# Tuning a nanobody against a WYL domain-containing protein

The starting design was a nanobody docked along a helix of a WYL domain-containing protein from a Chloroflexota bacterium, with CDR3 reaching toward a neighboring loop.

Target sequence: MPTIRSKADYEYCLLEILRDARGRVSRVQVYRDFERRYYSSVGGEERTGSSHGGTGPPKWQRGLDDAARRLIINRKVYAPDEDSLEIV

Starting nanobody: QVQLQESGGGLVQAGGSLRLSCAASGYTISGSTVGWYRQAPGKEREFVAAIDRDGDTDYADSVKGRFTISRDNAKNTVYLQMNSLKPEDTAVYYCAAIIGSGFSGLYWGQGTQVTVSS

Predicted starting complex, target first:
């Protein structure tokens, strides 16, 4: 199983989650589904905290959020509200 | 107050080049994902190019190899270098940015006209 660490990896994972969900998915549900499906493949660095000193939310959550924003700009995903996503 | 201001549009012959600018005020552009879109008369606004906060870029297939998006953080500005222009590139070009911690804060500029004559 390839290690998830690149921007393309996060975009792939996010699109798979949204494609399977058939509708609106909350940010919290995206994280839960990602963890269920992919956590065993997440690289060690991506499991550490995103804040200074390695605290705060894990880097893979930031990776998913940034992937979502790139995909919204690319019009492959849309945001019905501030904390929800849906595949186009 | 967040504002995006496009400039650099105009009339150019096919095969020519233009450089568009998107100057941001009211926030720091390096912390956002910024895109360029275009809209021709009677058509839907379509994606052209994007740059994320790490500098990674993406392009619509129709512009790959001809257009380059870039960012100058010191000037708080994103650019779109358009080379080998074609008449079908004629459109109003808009920049847009997603700002804030959520997903629906998409801000738009007012647009700049690009006209490519054959």
């Amino acid at each position: 199983m390839p290690t998830i660490r690149s921007k393309a990896d996060y975009e792939y994972c996010l699109l798979e989650i949204l494609r399977d969900a058939r509708g609106r998915v909350s940010r919290v549900q995206v994280y839960r589904d990602f963890e269920r499906r992919y956590y065993s493949s997440v690289g060690g660095e991506e499991r550490t905290g995103s804040s200074h000193g390695g605290t705060g939310p894990p880097k893979w959550q930031r990776g998913l959020d940034d992937a979502a924003r790139r995909l919204i700009i690319n019009r492959k995903v849309y945001a019905p509200d501030e904390d929800s996503l849906e595949i186009v | 107050q967040v504002q995006l201001q496009e400039s650099g549009g105009g009339l150019v012959q096919a095969g020519g080049s233009l450089r568009l600018s998107c100057a941001a005020s009211g926030y720091t552009i390096s912390g956002s994902t910024v895109g360029w879109y275009r809209q021709a008369p009677g058509k839907e606004r379509e994606f052209v190019a994007a740059i994320d906060r790490d500098g990674d870029t993406d392009y619509a297939d129709s512009v790959k190899g001809r257009f380059t998006i870039s960012r100058d953080n010191a000037k708080n500005t994103v650019y779109l270098q358009m080379n080998s222009l074609k008449p079908e590139d004629t459109a109003v070009y808009y920049c847009a940015a997603i700002i804030g911690s959520g997903f629906s804060g998409l801000y738009w500029g007012q647009g700049t006209q690009v006209t490519v004559s054959s």

Numbering is sequential along each chain, with no antibody scheme applied. Every structure and binding change here was computed, and none was observed in an experiment.

Binder T33, F47 and I98 gathered around target I73, while framework residues Y37 and R45 hydrogen bonded to target I73 and R75, respectively. In CDR2, D52, D54 and D56 formed salt bridges with target K7, and D58 hydrogen bonded to target N74. In CDR3, F103 lay among target R27, A68, I72, L85 and their neighbors, pairing its backbone with that of target E82.

## CDR3 and the target helix

With I98W/G100D/G102S, the binder was predicted to hold the target more firmly. Binder W98 covered target R69, I72 and I73 as isoleucine had, and position 100 still only grazed R69. Binder S102 traded glycine's backbone hydrogen bond to target R69 for packing against E82, while T33, Y37 and D52 lost some packing. No single mutation could be credited, and this variant became the working design.

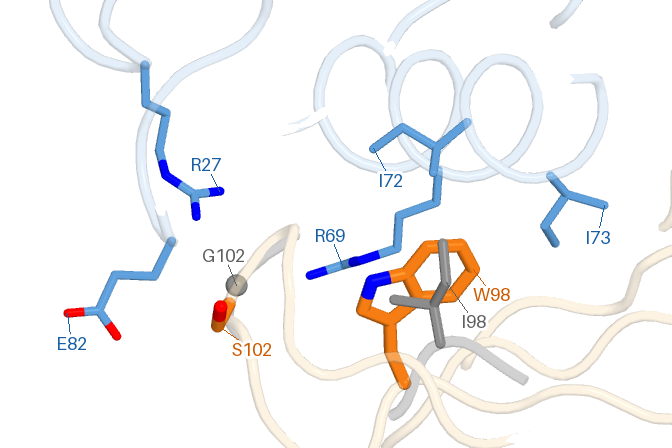
I98W and G102S near target R69, I72, I73 and E82, with old side chains gray, new ones orange and target residues blue. These views use one predicted model apiece and draw its polar contacts as dashes; only those that persist from model to model count as bonds in the text.

With T57V/D58R/F103L/S104T, predicted binding weakened sharply, and no reliable pose emerged. Binder T57, D58 and S104 had made little or no contact, whereas F103 had been surrounded by target residues. Leucine may have filled that space poorly, and R58 would have brought positive charge near target K7 and R70.

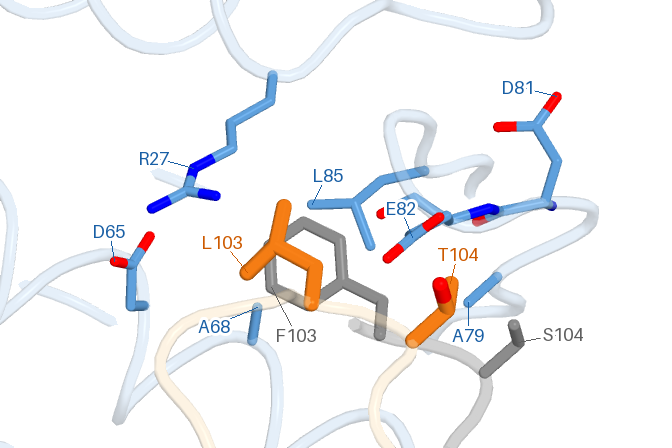
F103L and S104T near target R27, A68, E82 and L85.

The D58G/F103Y variant's engagement with the target likely faded badly, leaving its placement uncertain. Tyrosine kept the aromatic ring and added a hydroxyl, while glycine removed a binder carboxylate that had been brushing target K7 and R70. The old contacts did not explain so large a drop.

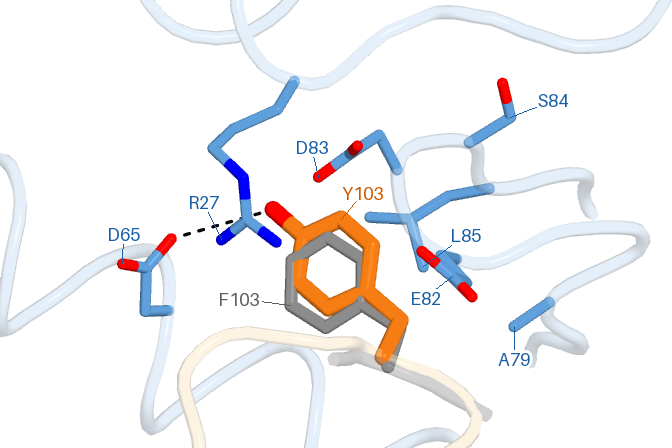
F103Y near target R27, D65, E82 and L85.

The short version for F103R/S104K: likely much worse binding, with no dependable pose. Positive charges might seem to suit target D65, E82 and D83. But binder F103 had also rested against target A68, L85 and R27, so arginine probably sacrificed ring packing while approaching a like charge.

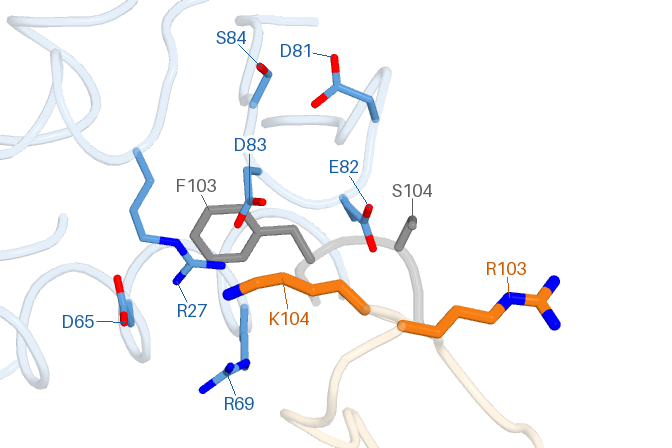
F103R and S104K laid onto the earlier pose, near target R27, D65, E82 and D83.

With R53K/W98L, the modelled binder held the target more firmly. Binder R53 had sat close to target R62 and R69, both positive, whereas K53 formed a salt bridge with target D66. L98 covered the same patch as tryptophan, and binder T33, Y37 and D52 regained their packing, although F103 stopped packing against target E82. Less repulsion and less bulk may both have helped, and both mutations were carried forward.

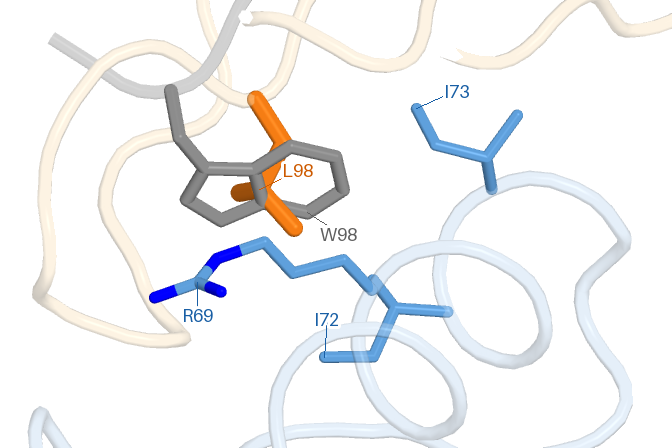
W98L against target R69, I72 and I73.

With D56G/L98T/F103V/S104P, computed binding fell steeply, and the complex could not be placed with confidence. The mutations removed binder D56's bridging carboxylate near target K7, shrank both hydrophobic side chains facing target I72, and put a rigid proline into CDR3. Any of these could have contributed.

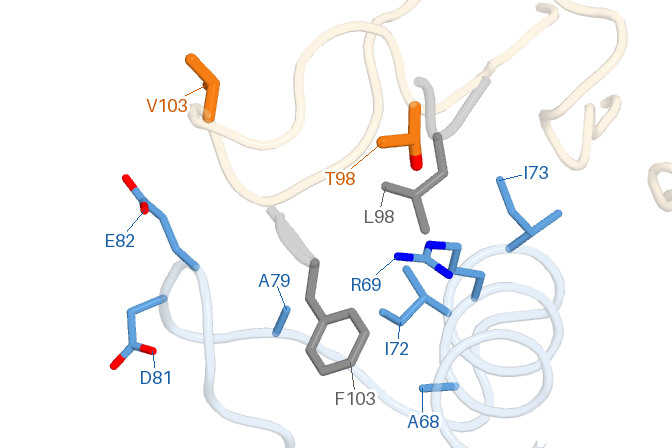
F103V and L98T laid onto the earlier pose, near target A68, R69, I72 and I73.

The V34T/L98G/F103G variant likely lost much of its engagement, and it had no trustworthy pose. Binder V34 had only skimmed target I73, so the glycines were the stronger suspects. They stripped away the side chains covering target A68, I72, I73 and L85 and probably loosened the loop too.

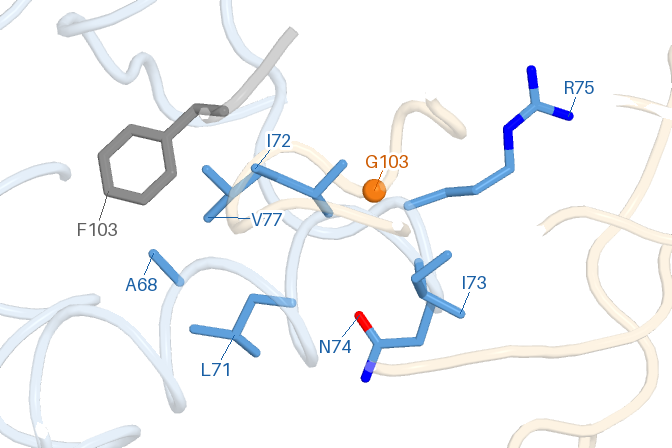
F103G laid onto the earlier pose, near target A68, I72 and I73.

## CDR2 and the basic patch

The short version for D52I/D56G: likely far worse binding, without a convincing pose. Binder D52 had formed salt bridges with target K7 and R70, and D56 with K7. Neither replacement could balance those positive charges, which suggested that this patch needed acidic partners, though the two losses were not separated.

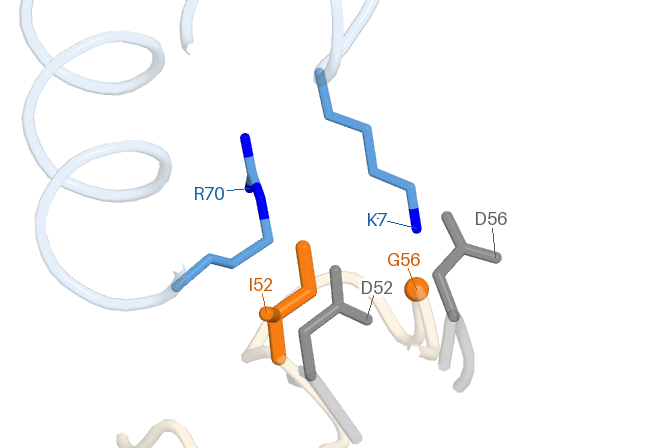
D52I and D56G near target K7 and R70.

With G35R/K53Y/D56Y, the binder was expected to hold the target far less firmly, and its position was unresolved. The tyrosines replaced binder residues that had formed salt bridges with target D66 and K7. Arginine also added bulk and charge where glycine had sat at the edge of target I73, so crowding may have compounded the loss.

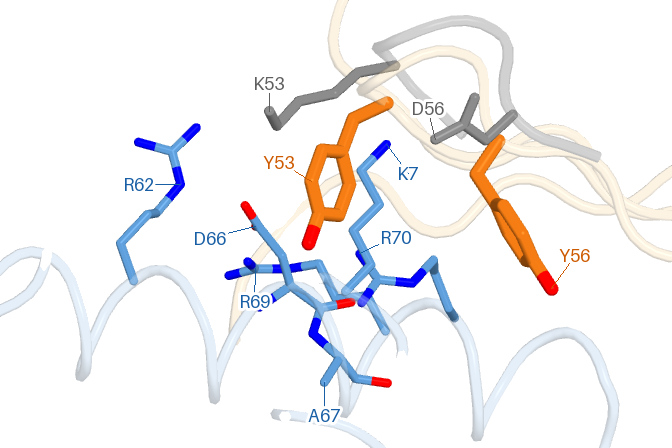
K53Y and D56Y laid onto the earlier pose, near target K7, D66 and R70.

With D52G/D56E/S102R/F103M, predicted binding dropped heavily, again without a credible pose. Binder E56 preserved a negative charge, but G52 removed the carboxylate shared by target K7 and R70. In CDR3, a long arginine replaced the serine against target E82, and flexible methionine replaced the ring. The conservative D56E could not be judged in that company.

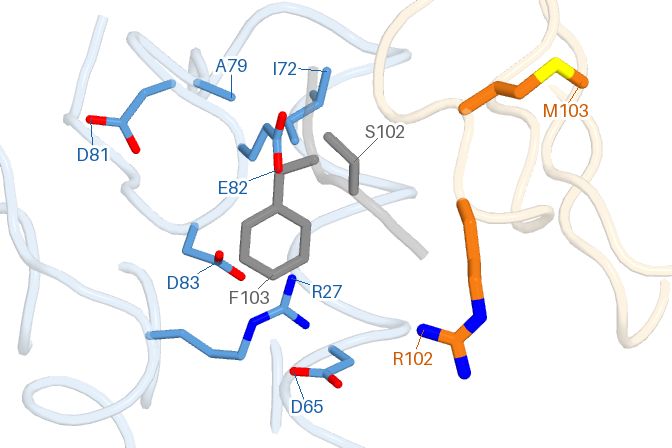
F103M and S102R laid onto the earlier pose, near target R27, D65, I72 and E82.

## The CDR3 tip and the E82 loop

The T33V/F103Y variant's engagement with the target likely intensified. Binder V33 packed against target R69 as well as I73, and D100 gained a backbone hydrogen bond to R69. Y103 stayed in phenylalanine's site and added a hydrogen bond to target D65. Tyrosine could evidently fit, so the earlier D58G/F103Y result probably reflected D58G or the different background. This variant became the working design.

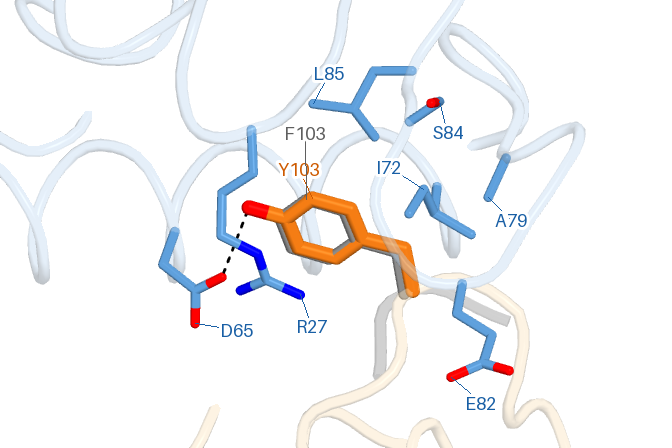
F103Y near target R27, D65, I72 and L85.

The short version for S102G: likely worse binding. Binder S102 had packed against target E82, which glycine barely reached. Although Y103 picked up packing on E82, binder D100 and S101 lost backbone hydrogen bonds to target R69 and R27, respectively. This lone mutation suggested that serine helped hold the surrounding loop in shape, and serine stayed.

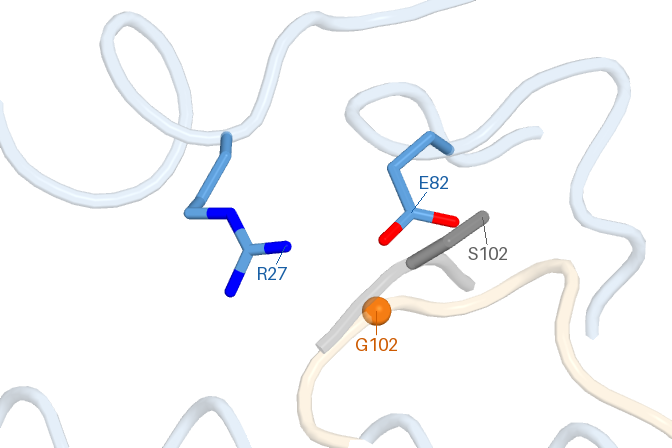
S102G near target R27 and E82.

With G105R, the binder was predicted to grip the target more firmly. Binder G105 had made no consistent contact, and arginine only brushed target E82, but neighboring S104 gained a hydrogen bond to the E82 backbone. Attraction to this acidic loop or a less flexible CDR3 could have accounted for the gain. R105 joined the working design.

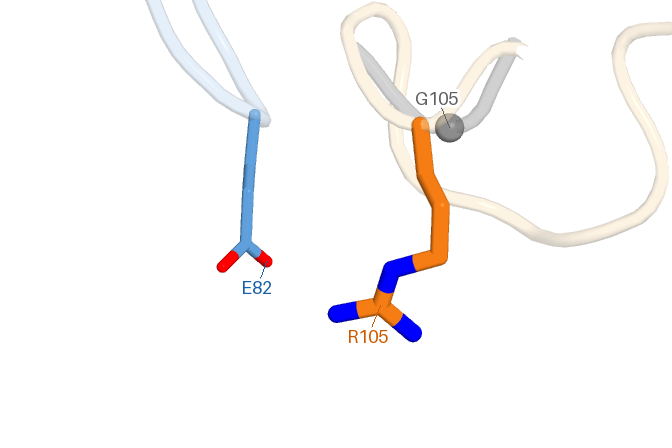
G105R beside target E82.

With V33S/Y103W/S104F, modelled binding weakened greatly. Binder S33 kept target I73 but lost R69. W103 packed only against target R27, giving up tyrosine's hydrogen bonds, including the backbone pairing with E82. Binder F104 moved against target A68, I72 and A79, partly taking over tyrosine's site, and D100 and S101 lost their backbone hydrogen bonds. The two bulky neighbors seemed to have rearranged the loop.

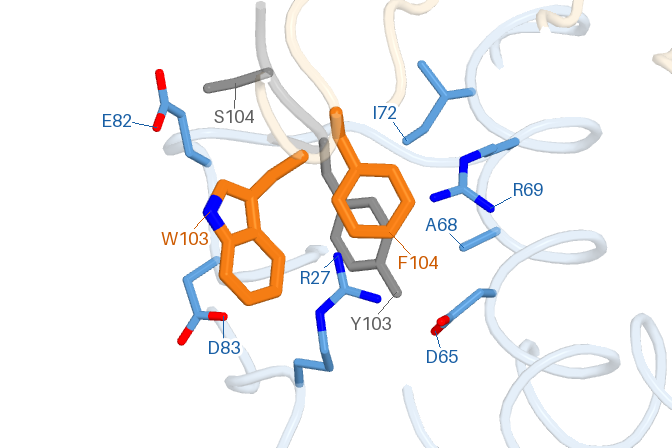
Y103W and S104F near target R27, A68, I72 and E82, with the old binder laid onto the new pose.

## CDR1 and the flanks of CDR3

The V33Y/D100G/S104G/L106F variant likely engaged the target more strongly. Binder Y33 left target I73 to lie against R69 and R70 and hydrogen bond to D66, a fitting job for a ring with a polar tip. F106 packed onto target I72 and I73, where leucine had hardly made contact. G100 kept its backbone hydrogen bond to target R69, while G104 gave up serine's contacts with D81 and E82.

Elsewhere, binder A50 gained packing on target I73 and S102 a hydrogen bond to target R27, while S101 lost its backbone bonds. The new rings plausibly outweighed the losses, though neither was tested alone. The whole set was carried forward.

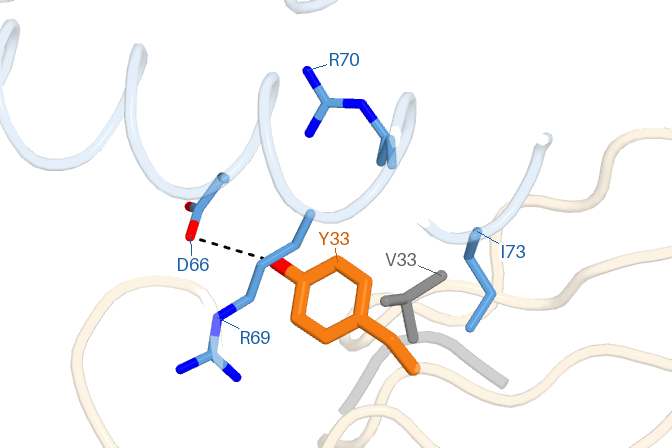
V33Y near target D66, R69, R70 and I73.

The short version for Y33L/D54W: likely much worse binding, with no reliable pose. Leucine could not reproduce binder Y33's hydrogen bond to target D66, and tryptophan replaced D54's salt bridge to target K7 with uncharged bulk. Both changes probably suited this charged surface poorly.

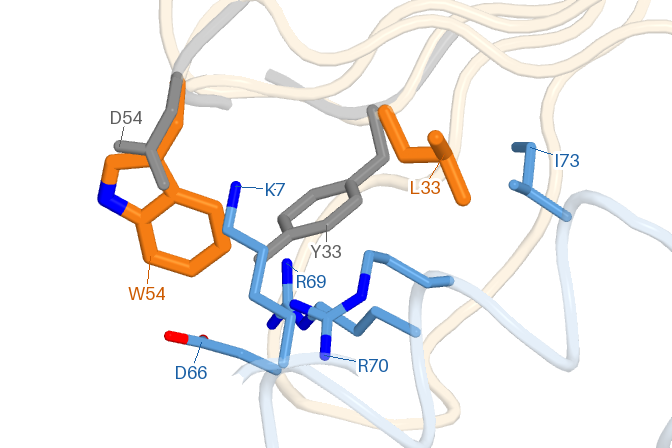
Y33L and D54W laid onto the earlier pose, near target K7, D66, R69 and R70.

With Y33L/G35E/L98F/S102G, the computed hold on the target was far weaker, and the pose shifted. Binder L33 kept only target R69, F98 lost target I72, and G102 lost serine's hydrogen bonds. E35 formed a salt bridge with target R69 but sat near the like charge of D66. Binder Y37 and R45 also lost their hydrogen bonds to target I73 and R75. The new contacts, including a salt bridge from binder E44 to target K76, apparently did not compensate.

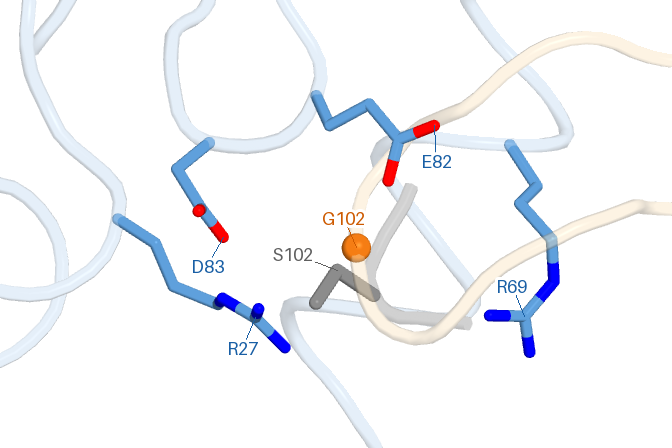
S102G near target R27, R69, E82 and D83.

With Y103W/F106V, predicted binding weakened substantially. This time binder W103 kept most of tyrosine's contacts, including the backbone pairing with target E82. V106, however, no longer reached target I72 or I73. Binder F47 and A50 also lost their packing on I73, and S102 its hydrogen bond to target R27. Uncovering the isoleucines was a plausible cause, though tryptophan may have shared the blame.

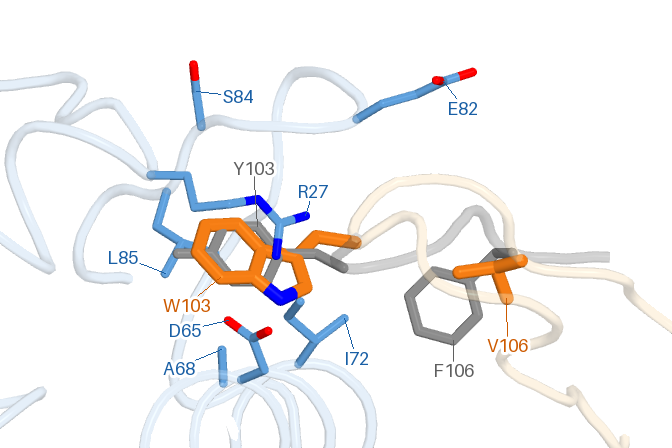
Y103W and F106V near target R27, A68, I72 and L85.

## What this target wants from a binder

The best design overall came from the V33Y/D100G/S104G/L106F variant. It had a confidently modelled interface and was predicted to bind far better than the start, from which it differed by T33Y/R53K/I98L/G102S/F103Y/S104G/G105R/L106F.

Final nanobody: QVQLQESGGGLVQAGGSLRLSCAASGYTISGSYVGWYRQAPGKEREFVAAIDKDGDTDYADSVKGRFTISRDNAKNTVYLQMNSLKPEDTAVYYCAALIGSSYGRFYWGQGTQVTVSS

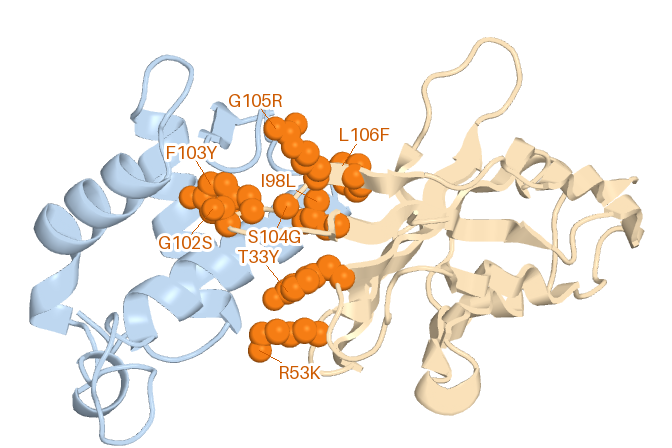
The whole final complex, with the target pale blue, the binder pale orange and side chains that differ from the start as orange spheres.

The predictions favored hydrophobic cover for target I72 and I73, supplied by binder L98 and F106 with help from F47 and A50. They favored tyrosine or phenylalanine at binder position 103, seated among target R27, A68, I72 and L85 with its backbone paired to E82. Beside it, serine suited position 102 and arginine suited 105, which formed a salt bridge with target E82 in the final model.

On the charged side, the predictions favored binder aspartates at 52, 54 and 56 facing target K7, lysine at 53 facing target D66, and tyrosine at 33 spanning target D66, R69 and R70. Binder D58 at target N74 and the framework hydrogen bonds from Y37 and R45 also looked worth preserving.

The changes to avoid were removing the CDR2 acids, putting tryptophan or a nonaromatic residue at 103, returning 102 to glycine, placing a large charged residue at 35, and using very small side chains at 98 or 106. Only the preferences at 102 and 105 rested on single mutations, so the rest remained inferences from combined changes and modelled contacts.